# Editing a minibinder against a MerR family transcriptional regulator

The target, a MerR family transcriptional regulator: MTGPVPDGDRGVYGISVAADLVGMGVQNLRLYEARGLLEPERTEGGTRRYSANDLERLRRIGDLLDAGLNLAGIGMVLDLEGENARLRQEQEEPPWPAVTTTSRAPRSRKRTGSTRNSPPTPA

The starting minibinder, 65 residues long: SPSKAEIFRQTALRVLDQIRRLRRRGRATPSRVRHPLRLLRRLGLAIAFGLDAEEAEEADRRAAQ

The predicted pose of the binder on its target:
């Protein structure tokens, strides 16, 4: 058994620490959130908490800025990277069909939009 | 560091490769591939013409008509 592994989506870092760790200004982190590029968790008091995955996303934003993209283009790249990861997960499912699965609801219109463990929101 | 064009090219190749792999396994339904292809088209328009997200969406909408 490995030791405890922190959830990469759990908010750990405050905004000043996150900004320092990624080499950005605090105001830039707020700008990226306002533009929908990042959605950090908030405490009950409304304080932003950044996760390890948020830091990786911020680093990626920095790389794309260095490539010369504007924030709109960066958002599109990040959305495509998320879609590509989703497609890869579907491709990496076992190649054998799940013979024990009897039926799936092919149409889900009858279910209300429950968001339990919802997928990451694209832009 | 890579240019905007190289970012687009790399992104396009990865998306198209994943779609091709899904197609080989019979998992490339239209609903699965429509959204990532639309996003890729909009990224290309944004890079080629320096558009923001709303402008790229509008340009894409006009091309589909």
């Amino acid at each position: 058994m490995t030791g405890p592994v922190p959830d990469g989506d759990r908010g750990v870092y405050g905004i000043s620490v996150a900004a320092d760790l990624v080499g950005m200004g605090v105001q830039n982190l707020r700008l990226y959130e306002a533009r929908g590029l990042l959605e950090p968790e908030r405490t009950e008091g409304g304080t932003r908490r950044y996760s390890a995955n948020d830091l990786e996303r911020l680093r990626r934003i920095g790389d794309l800025l260095d490539a010369g993209l504007n924030l709109a283009g960066i958002g599109m790249v990040l959305d495509l990277e998320g879609e590509n990861a989703r497609l890869r997960q579907e491709q990496e499912e076992p190649p054998w069909p799940a013979v024990t699965t009897t039926s799936r609801a092919p149409r889900s219109r009858k279910r209300t939009g429950s968001t339990r463990n919802s997928p990451p929101t694209p832009a | 560091s890579p240019s905007k064009a190289e970012i687009f090219r790399q992104t396009a190749l990865r998306v198209l490769d994943q779609i091709r792999r899904l197609r080989r396994r019979g998992r490339a339904t239209p609903s699965r591939v429509r959204h990532p292809l639309r996003l890729l088209r909009r990224l290309g328009l944004a890079i080629a013409f320096g558009l923001d997200a709303e402008e790229a969406e509008e340009a894409d909408r006009r091309a589909a008509q």

The site is a mostly helical stretch of the target, from R60 to E93. Toward one end, target L64, L69, M76, V77 and L80 offer a hydrophobic surface. Further along, acidic D79, E83 and E90 mix with N84, L87, R88 and Q91. The binder lays two helices against this stretch.

All structures and binding changes here are computed, not measured, and reflect how a structure prediction model rates each interface. Each mutant is compared with the parent sequence, the best design so far, and only improvements are carried forward.

## Along both helices and the loop beyond

Is the predicted effect of P36L on affinity positive, negative, or null?

Result: Negative. Binder P36, in helix 2, rests against target L87, and with leucine there the model finds no reliable binding arrangement. Leucine is larger and lacks proline's backbone constraint, so either bulk or helix shape could be responsible.

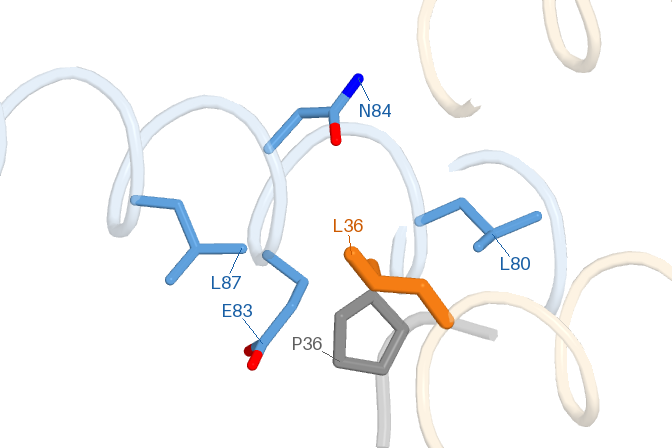
P36L near target L80, E83, N84 and L87, with the old side chain gray, the new one orange and target residues blue. Here and below, any dashes link polar atoms that lie close in one sampled model; the text follows the consensus of the predictions, so the two can differ.

Is it correct to say that L39R outperforms the parent sequence in predicted binding?

Result: No, it underperforms. Binder L39, in helix 2, touches target D79 and L80. Arginine could in principle pair with the aspartate, but this mutant cannot be placed with confidence, so its contacts offer no explanation.

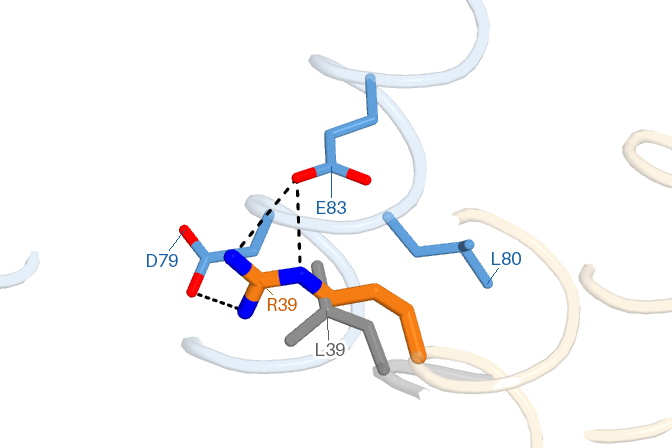
L39R beside target D79, L80 and E83.

Is K4A expected to bind the target worse?

Result: Yes, worse. Binder K4, early in helix 1, lies against the target loop at G68 and L69. The mutant's placement is uncertain, perhaps because this parent sequence depends on the packing that lysine's long chain supplies.

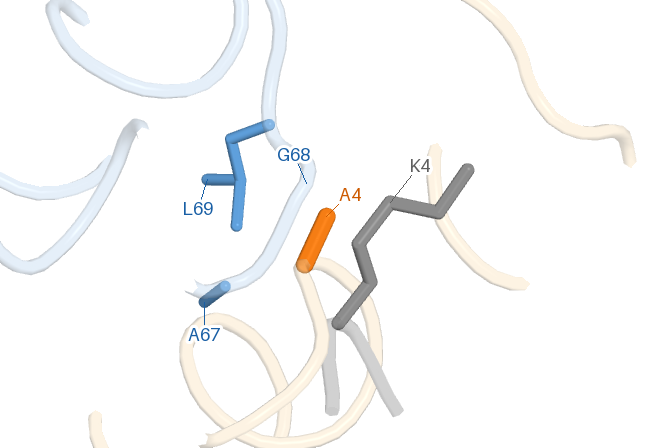
K4A laid onto the earlier design's pose, with target A67, G68 and L69.

Does D52V favor predicted binding or disfavor it?

Result: Disfavors it. Binder D52 sits in a loop and only grazes target A72 and M76, yet valine leaves no dependable model of the complex. Such faint contacts do not explain the loss.

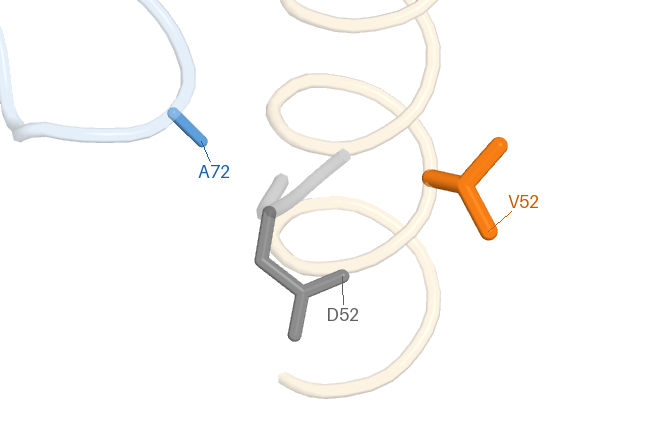
D52V laid onto the earlier design's pose, near target A72.

Is the effect of R32D on computed affinity positive, negative, or null?

Result: Negative. Binder R32, in helix 2, forms a salt bridge with target E90. The mutant has no trustworthy pose, plausibly because aspartate puts a negative charge near the glutamate that arginine attracts.

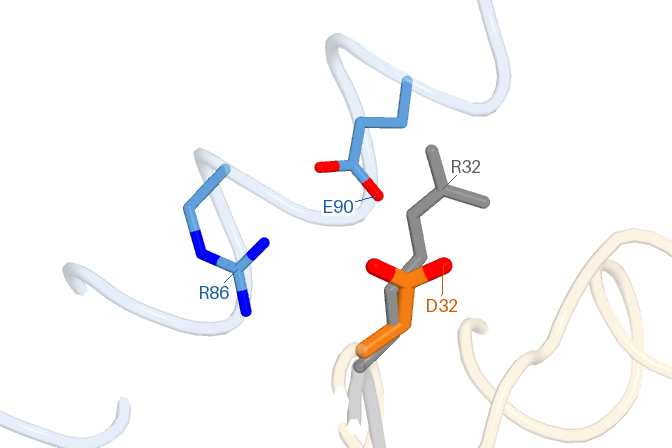
R32D overlaid on the earlier pose, with target R86 and E90.

Does L39W outperform the parent sequence in modelled binding?

Result: No, it underperforms. Tryptophan replaces the leucine lying against target D79 and L80, and the binder's position becomes uncertain. The broad, rigid ring may fit poorly here.

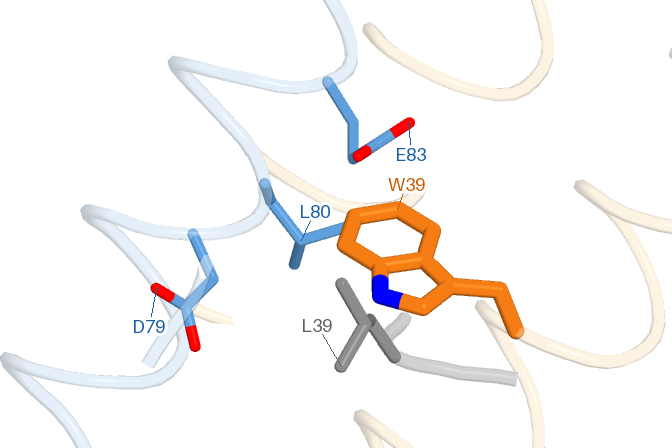
L39W overlaid on the earlier pose, with target D79, L80 and E83.

Is Q18D predicted to bind the target worse?

Result: Yes, worse. Binder Q18, in helix 1, leans on target L87 and R88. Aspartate might seem a good partner for that arginine, but no convincing complex emerges. A short, charged side chain may be a poor neighbor for the target's leucine.

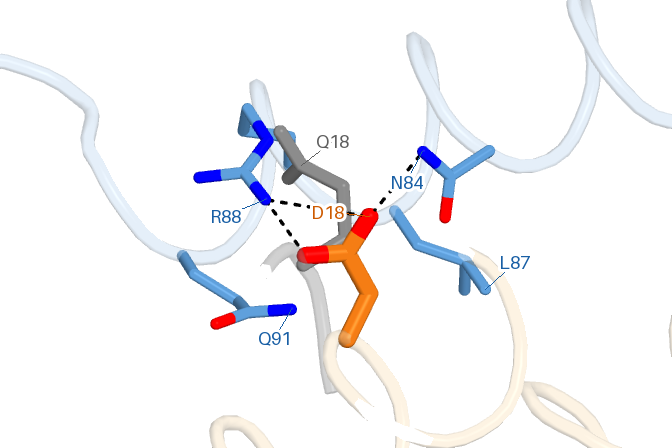
Q18D among target N84, L87, R88 and Q91.

## The hydrophobic surface and the target loop

Does A46I favor modelled binding or disfavor it?

Result: Favors it, and A46I joins the parent sequence. Both side chains at this helix 2 position meet target M76, but isoleucine offers more nonpolar surface and probably fits more snugly. Elsewhere, binder I7 gains target V77 and binder K4 loses target G68. Binder R14 gives up both its salt bridge to target E81 and its closeness to the like-charged target R60.

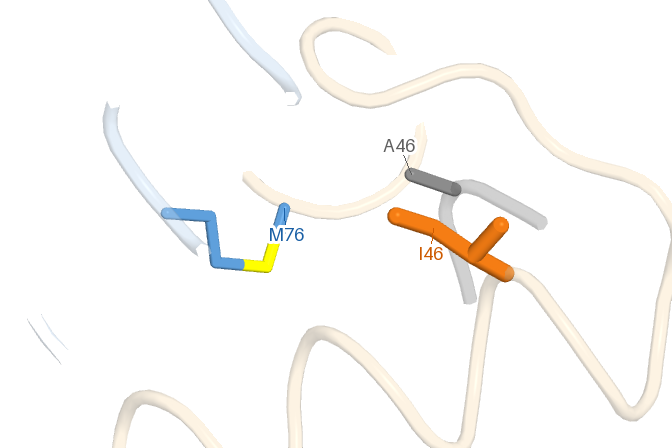
A46I beside target M76, with the old binder laid onto the new pose.

Is the predicted effect of I7M on affinity positive, negative, or null?

Result: Strongly negative. Binder I7, in helix 1, nestles against target L64 and V77, and methionine leaves the docking unresolved. Both residues are hydrophobic, which suggests that isoleucine's compact, branched shape matters.

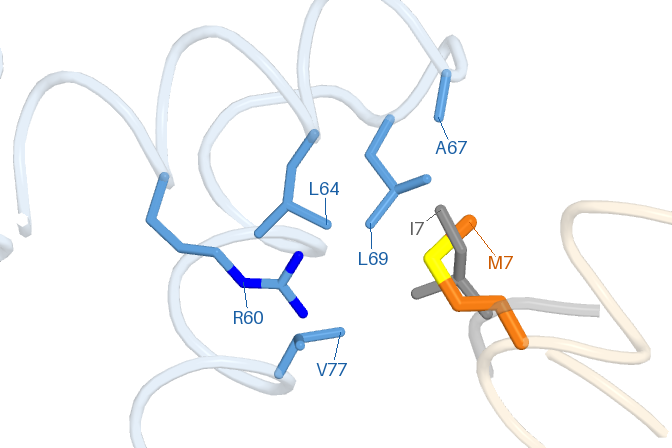
I7M among target R60, L64, A67, L69 and V77.

With I46 now in the binder, does K4A outperform the parent sequence in predicted binding?

Result: No, it is about on par, and K4 stays. Alanine touches target L69 just as lysine does. The same edit hurts the starting design, so the stronger modelled interface may now depend less on this lysine.

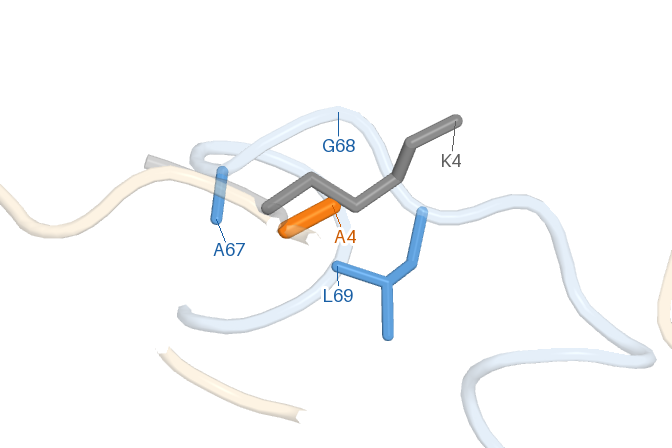
K4A against target A67, G68 and L69.

## The acidic patch and the interface edges

Is H35R expected to bind the target worse?

Result: No, better, and the edit is kept. Binder H35, in helix 2, simply rests on target E83. Arginine preserves that contact and adds salt bridges to target D79 and E83. Its reach and dependable positive charge likely explain the gain, which comes even as binder R14 moves back near target R60.

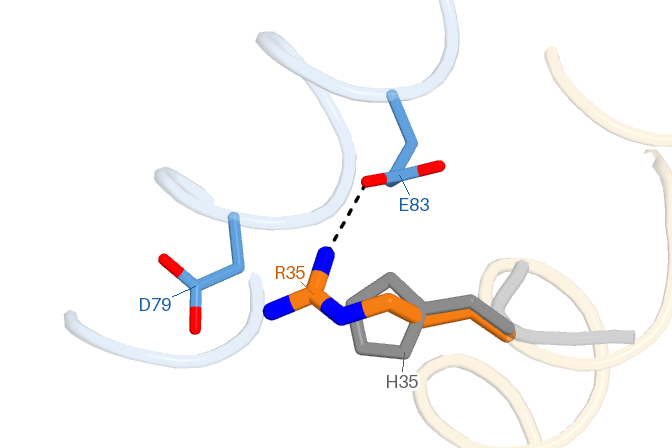
H35R with target D79 and E83, the old binder laid onto the new pose.

In this parent sequence, does L39W favor predicted binding or disfavor it?

Result: Strongly disfavors it. Leucine still contacts target D79 and L80, and tryptophan again yields no reliable complex. A loss in two backgrounds strengthens the suspicion that the ring does not fit.

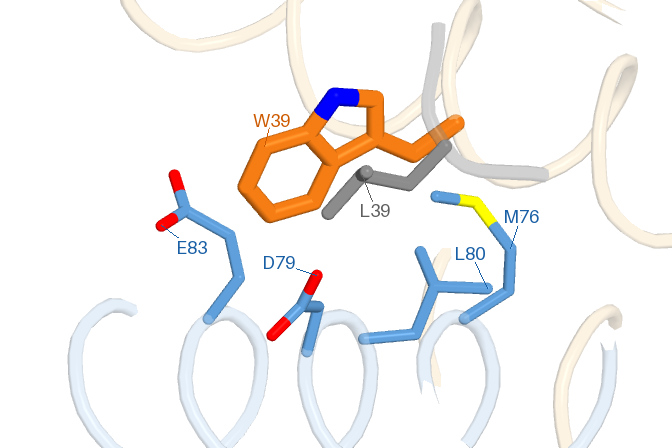
L39W near target M76, D79, L80 and E83.

Is the effect of S1Y/K4L on computed affinity positive, negative, or null?

Result: Negative, by a wide margin. At the binder's tip, S1 hardly reaches target D66, whereas tyrosine hydrogen bonds to that residue's backbone and lies against target D66 and A67. Binder L4 touches target A67, G68 and L69, but lacks the backbone-to-backbone hydrogen bond between binder K4 and target A67. That bond may matter more than the added packing, though neither edit can be blamed alone.

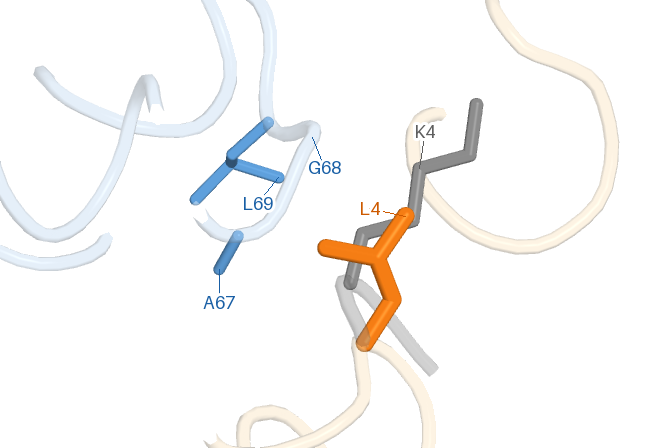
K4L against target A67, G68 and L69.

Is it correct to say that P36Y/L51E outperforms the parent sequence in modelled binding?

Result: No, it falls far short. Binder P36 sits against target E83 and L87, while the backbone of binder L51, in a loop, hydrogen bonds to target N70. The mutant has no credible pose. Crowding at position 36 would agree with P36L, but the new glutamate could also contribute.

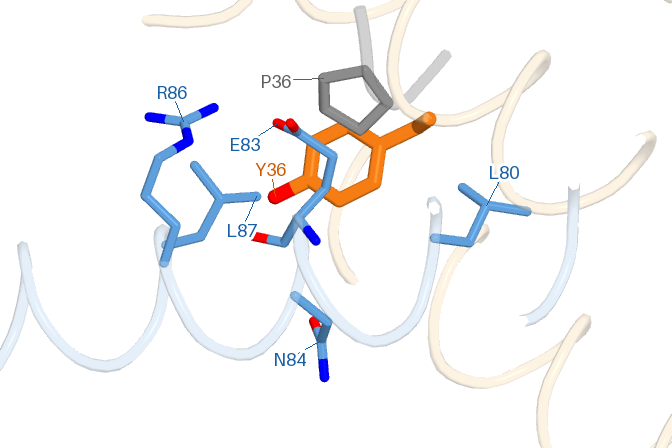
P36Y overlaid on the earlier pose, with target L80, E83, N84, R86 and L87.

With R35 and I46 in the binder, is L39R predicted to bind the target worse?

Result: No, better, and it enters the parent sequence. Arginine keeps leucine's contact with target L80 and forms salt bridges with target D79 and E83, apparently suiting this boundary between nonpolar and acidic surfaces.

The pose also shifts. Binder K4 and I7 pick up target G68 and L69 respectively, and the backbone of binder R14 hydrogen bonds to target N84. Binder Q18 loses target R88, while binder L22 and R25 lose contacts with target Q91. Since L39R hurts the starting design, its benefit seems to depend on A46I, H35R or both.

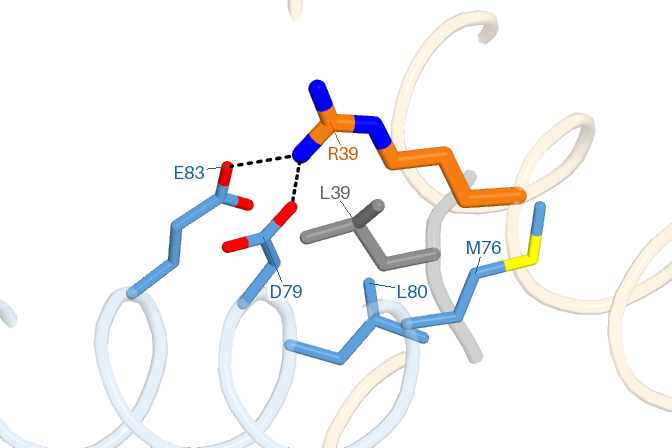
L39R among target M76, D79, L80 and E83.

## Polar contacts along the target helix

Does R21H favor computed binding or disfavor it?

Result: Sharply disfavors it. Binder R21, in helix 1, spans target L87, R88 and Q91 and hydrogen bonds to the glutamine. Histidine retains only packing against target Q91. Binder R14 and D17 also lose contacts with target N84, and binder L22 with target L87. Arginine's reach appears to outweigh any repulsion from target R88.

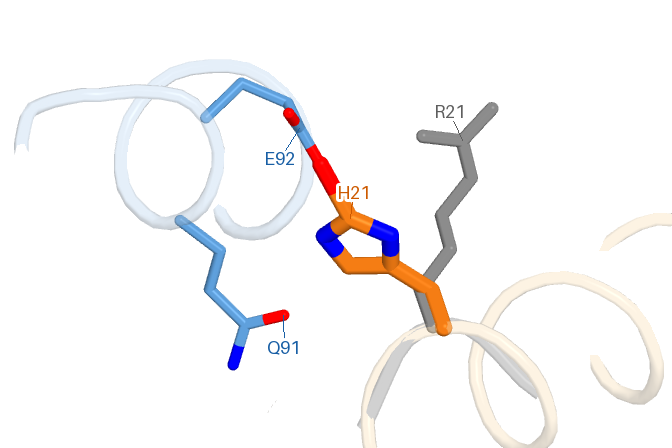
R21H near target Q91 and E92, the old binder laid onto the new pose.

Is the predicted effect of Q18T/D52G on affinity positive, negative, or null?

Result: Positive, and both edits are kept. Where binder Q18 touches only target L87, threonine fits against target N84, L87 and R88 and hydrogen bonds to N84 and R88. Binder G52, like the aspartate it replaces, merely brushes target A72.

Elsewhere, binder L22 regains target Q91, and binder R32 gains target L87 and a salt bridge to target E90. Binder R14 loses target N84, and binder V15 loses target L80. Threonine's hydroxyl and methyl groups plausibly suit this mixed surface, but neither edit is tested alone, so the gain belongs to the pair.

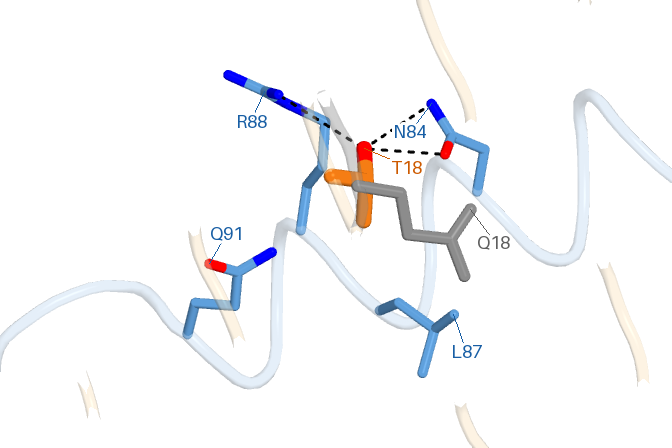
Q18T with target N84, L87, R88 and Q91, the old binder laid onto the new pose.

Does R39E outperform the parent sequence in predicted binding?

Result: No, it does far worse. Both side chains contact target M76 and L80. Glutamate removes a like-charge pairing with target R86, but forfeits the salt bridge to target E83 and sits close to the negative target D79. Binder L40 gains target L80, and binder R21 loses its packing on target R88. With the local packing partners unchanged, charge reversal is the likely cause.

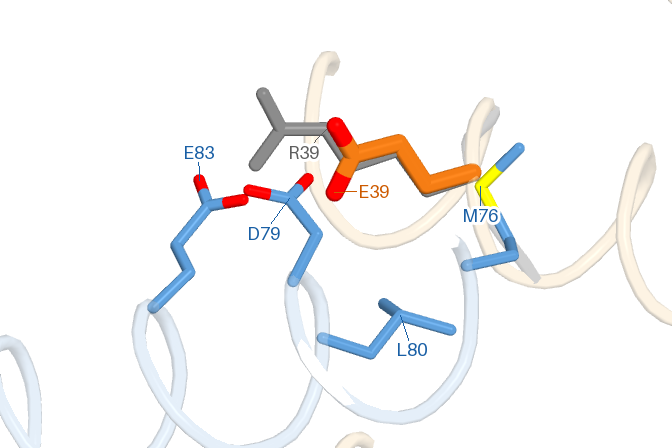
R39E with target M76, D79, L80 and E83, the old binder laid onto the new pose.

## What this target wants from a binder

The best design carries Q18T/H35R/L39R/A46I/D52G. Its interface is modelled with confidence, and it is predicted to bind far better than the starting design.

Its sequence: SPSKAEIFRQTALRVLDTIRRLRRRGRATPSRVRRPLRRLRRLGLIIAFGLGAEEAEEADRRAAQ

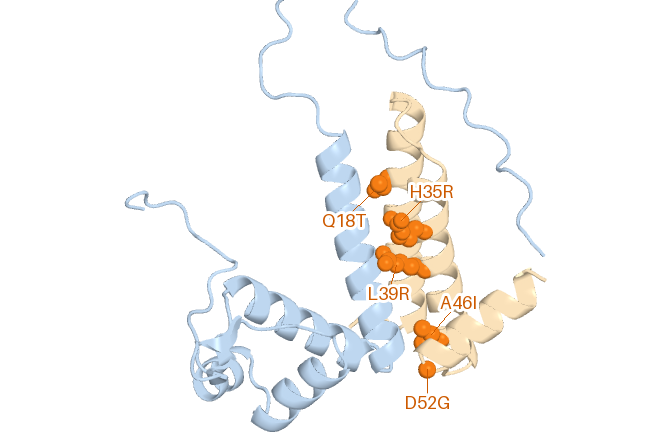
The whole final complex, with the target pale blue, the binder pale orange and side chains that differ from the start as orange spheres.

The predictions favor branched hydrophobic side chains on the nonpolar end of the site: binder I7 against target L64 and L69, and binder I46 against target A72, G73 and M76. Binder L43, never edited, covers target G73, M76, V77 and L80.

At the acidic patch they favor long, positive side chains. Binder R35 and R39 both pair with target E83, and binder R32 with target E90. Arginine at 39 helps only after other edits are in place, so a rejected edit can merit another try in a new background. On helix 1, they favor the reach of R21 and, together with G52 in the loop, a small, neutral hydrogen-bonding threonine at 18, facing target N84 and R88.

The predictions argue against acidic residues at binder positions 18, 32 and 39, tryptophan at 39, methionine at 7, histidine at 21, valine at 52 and bulky replacements for P36. They also suggest preserving the backbone hydrogen bond from binder K4 to target A67, since extra packing at that edge is no guarantee of a better modelled interface.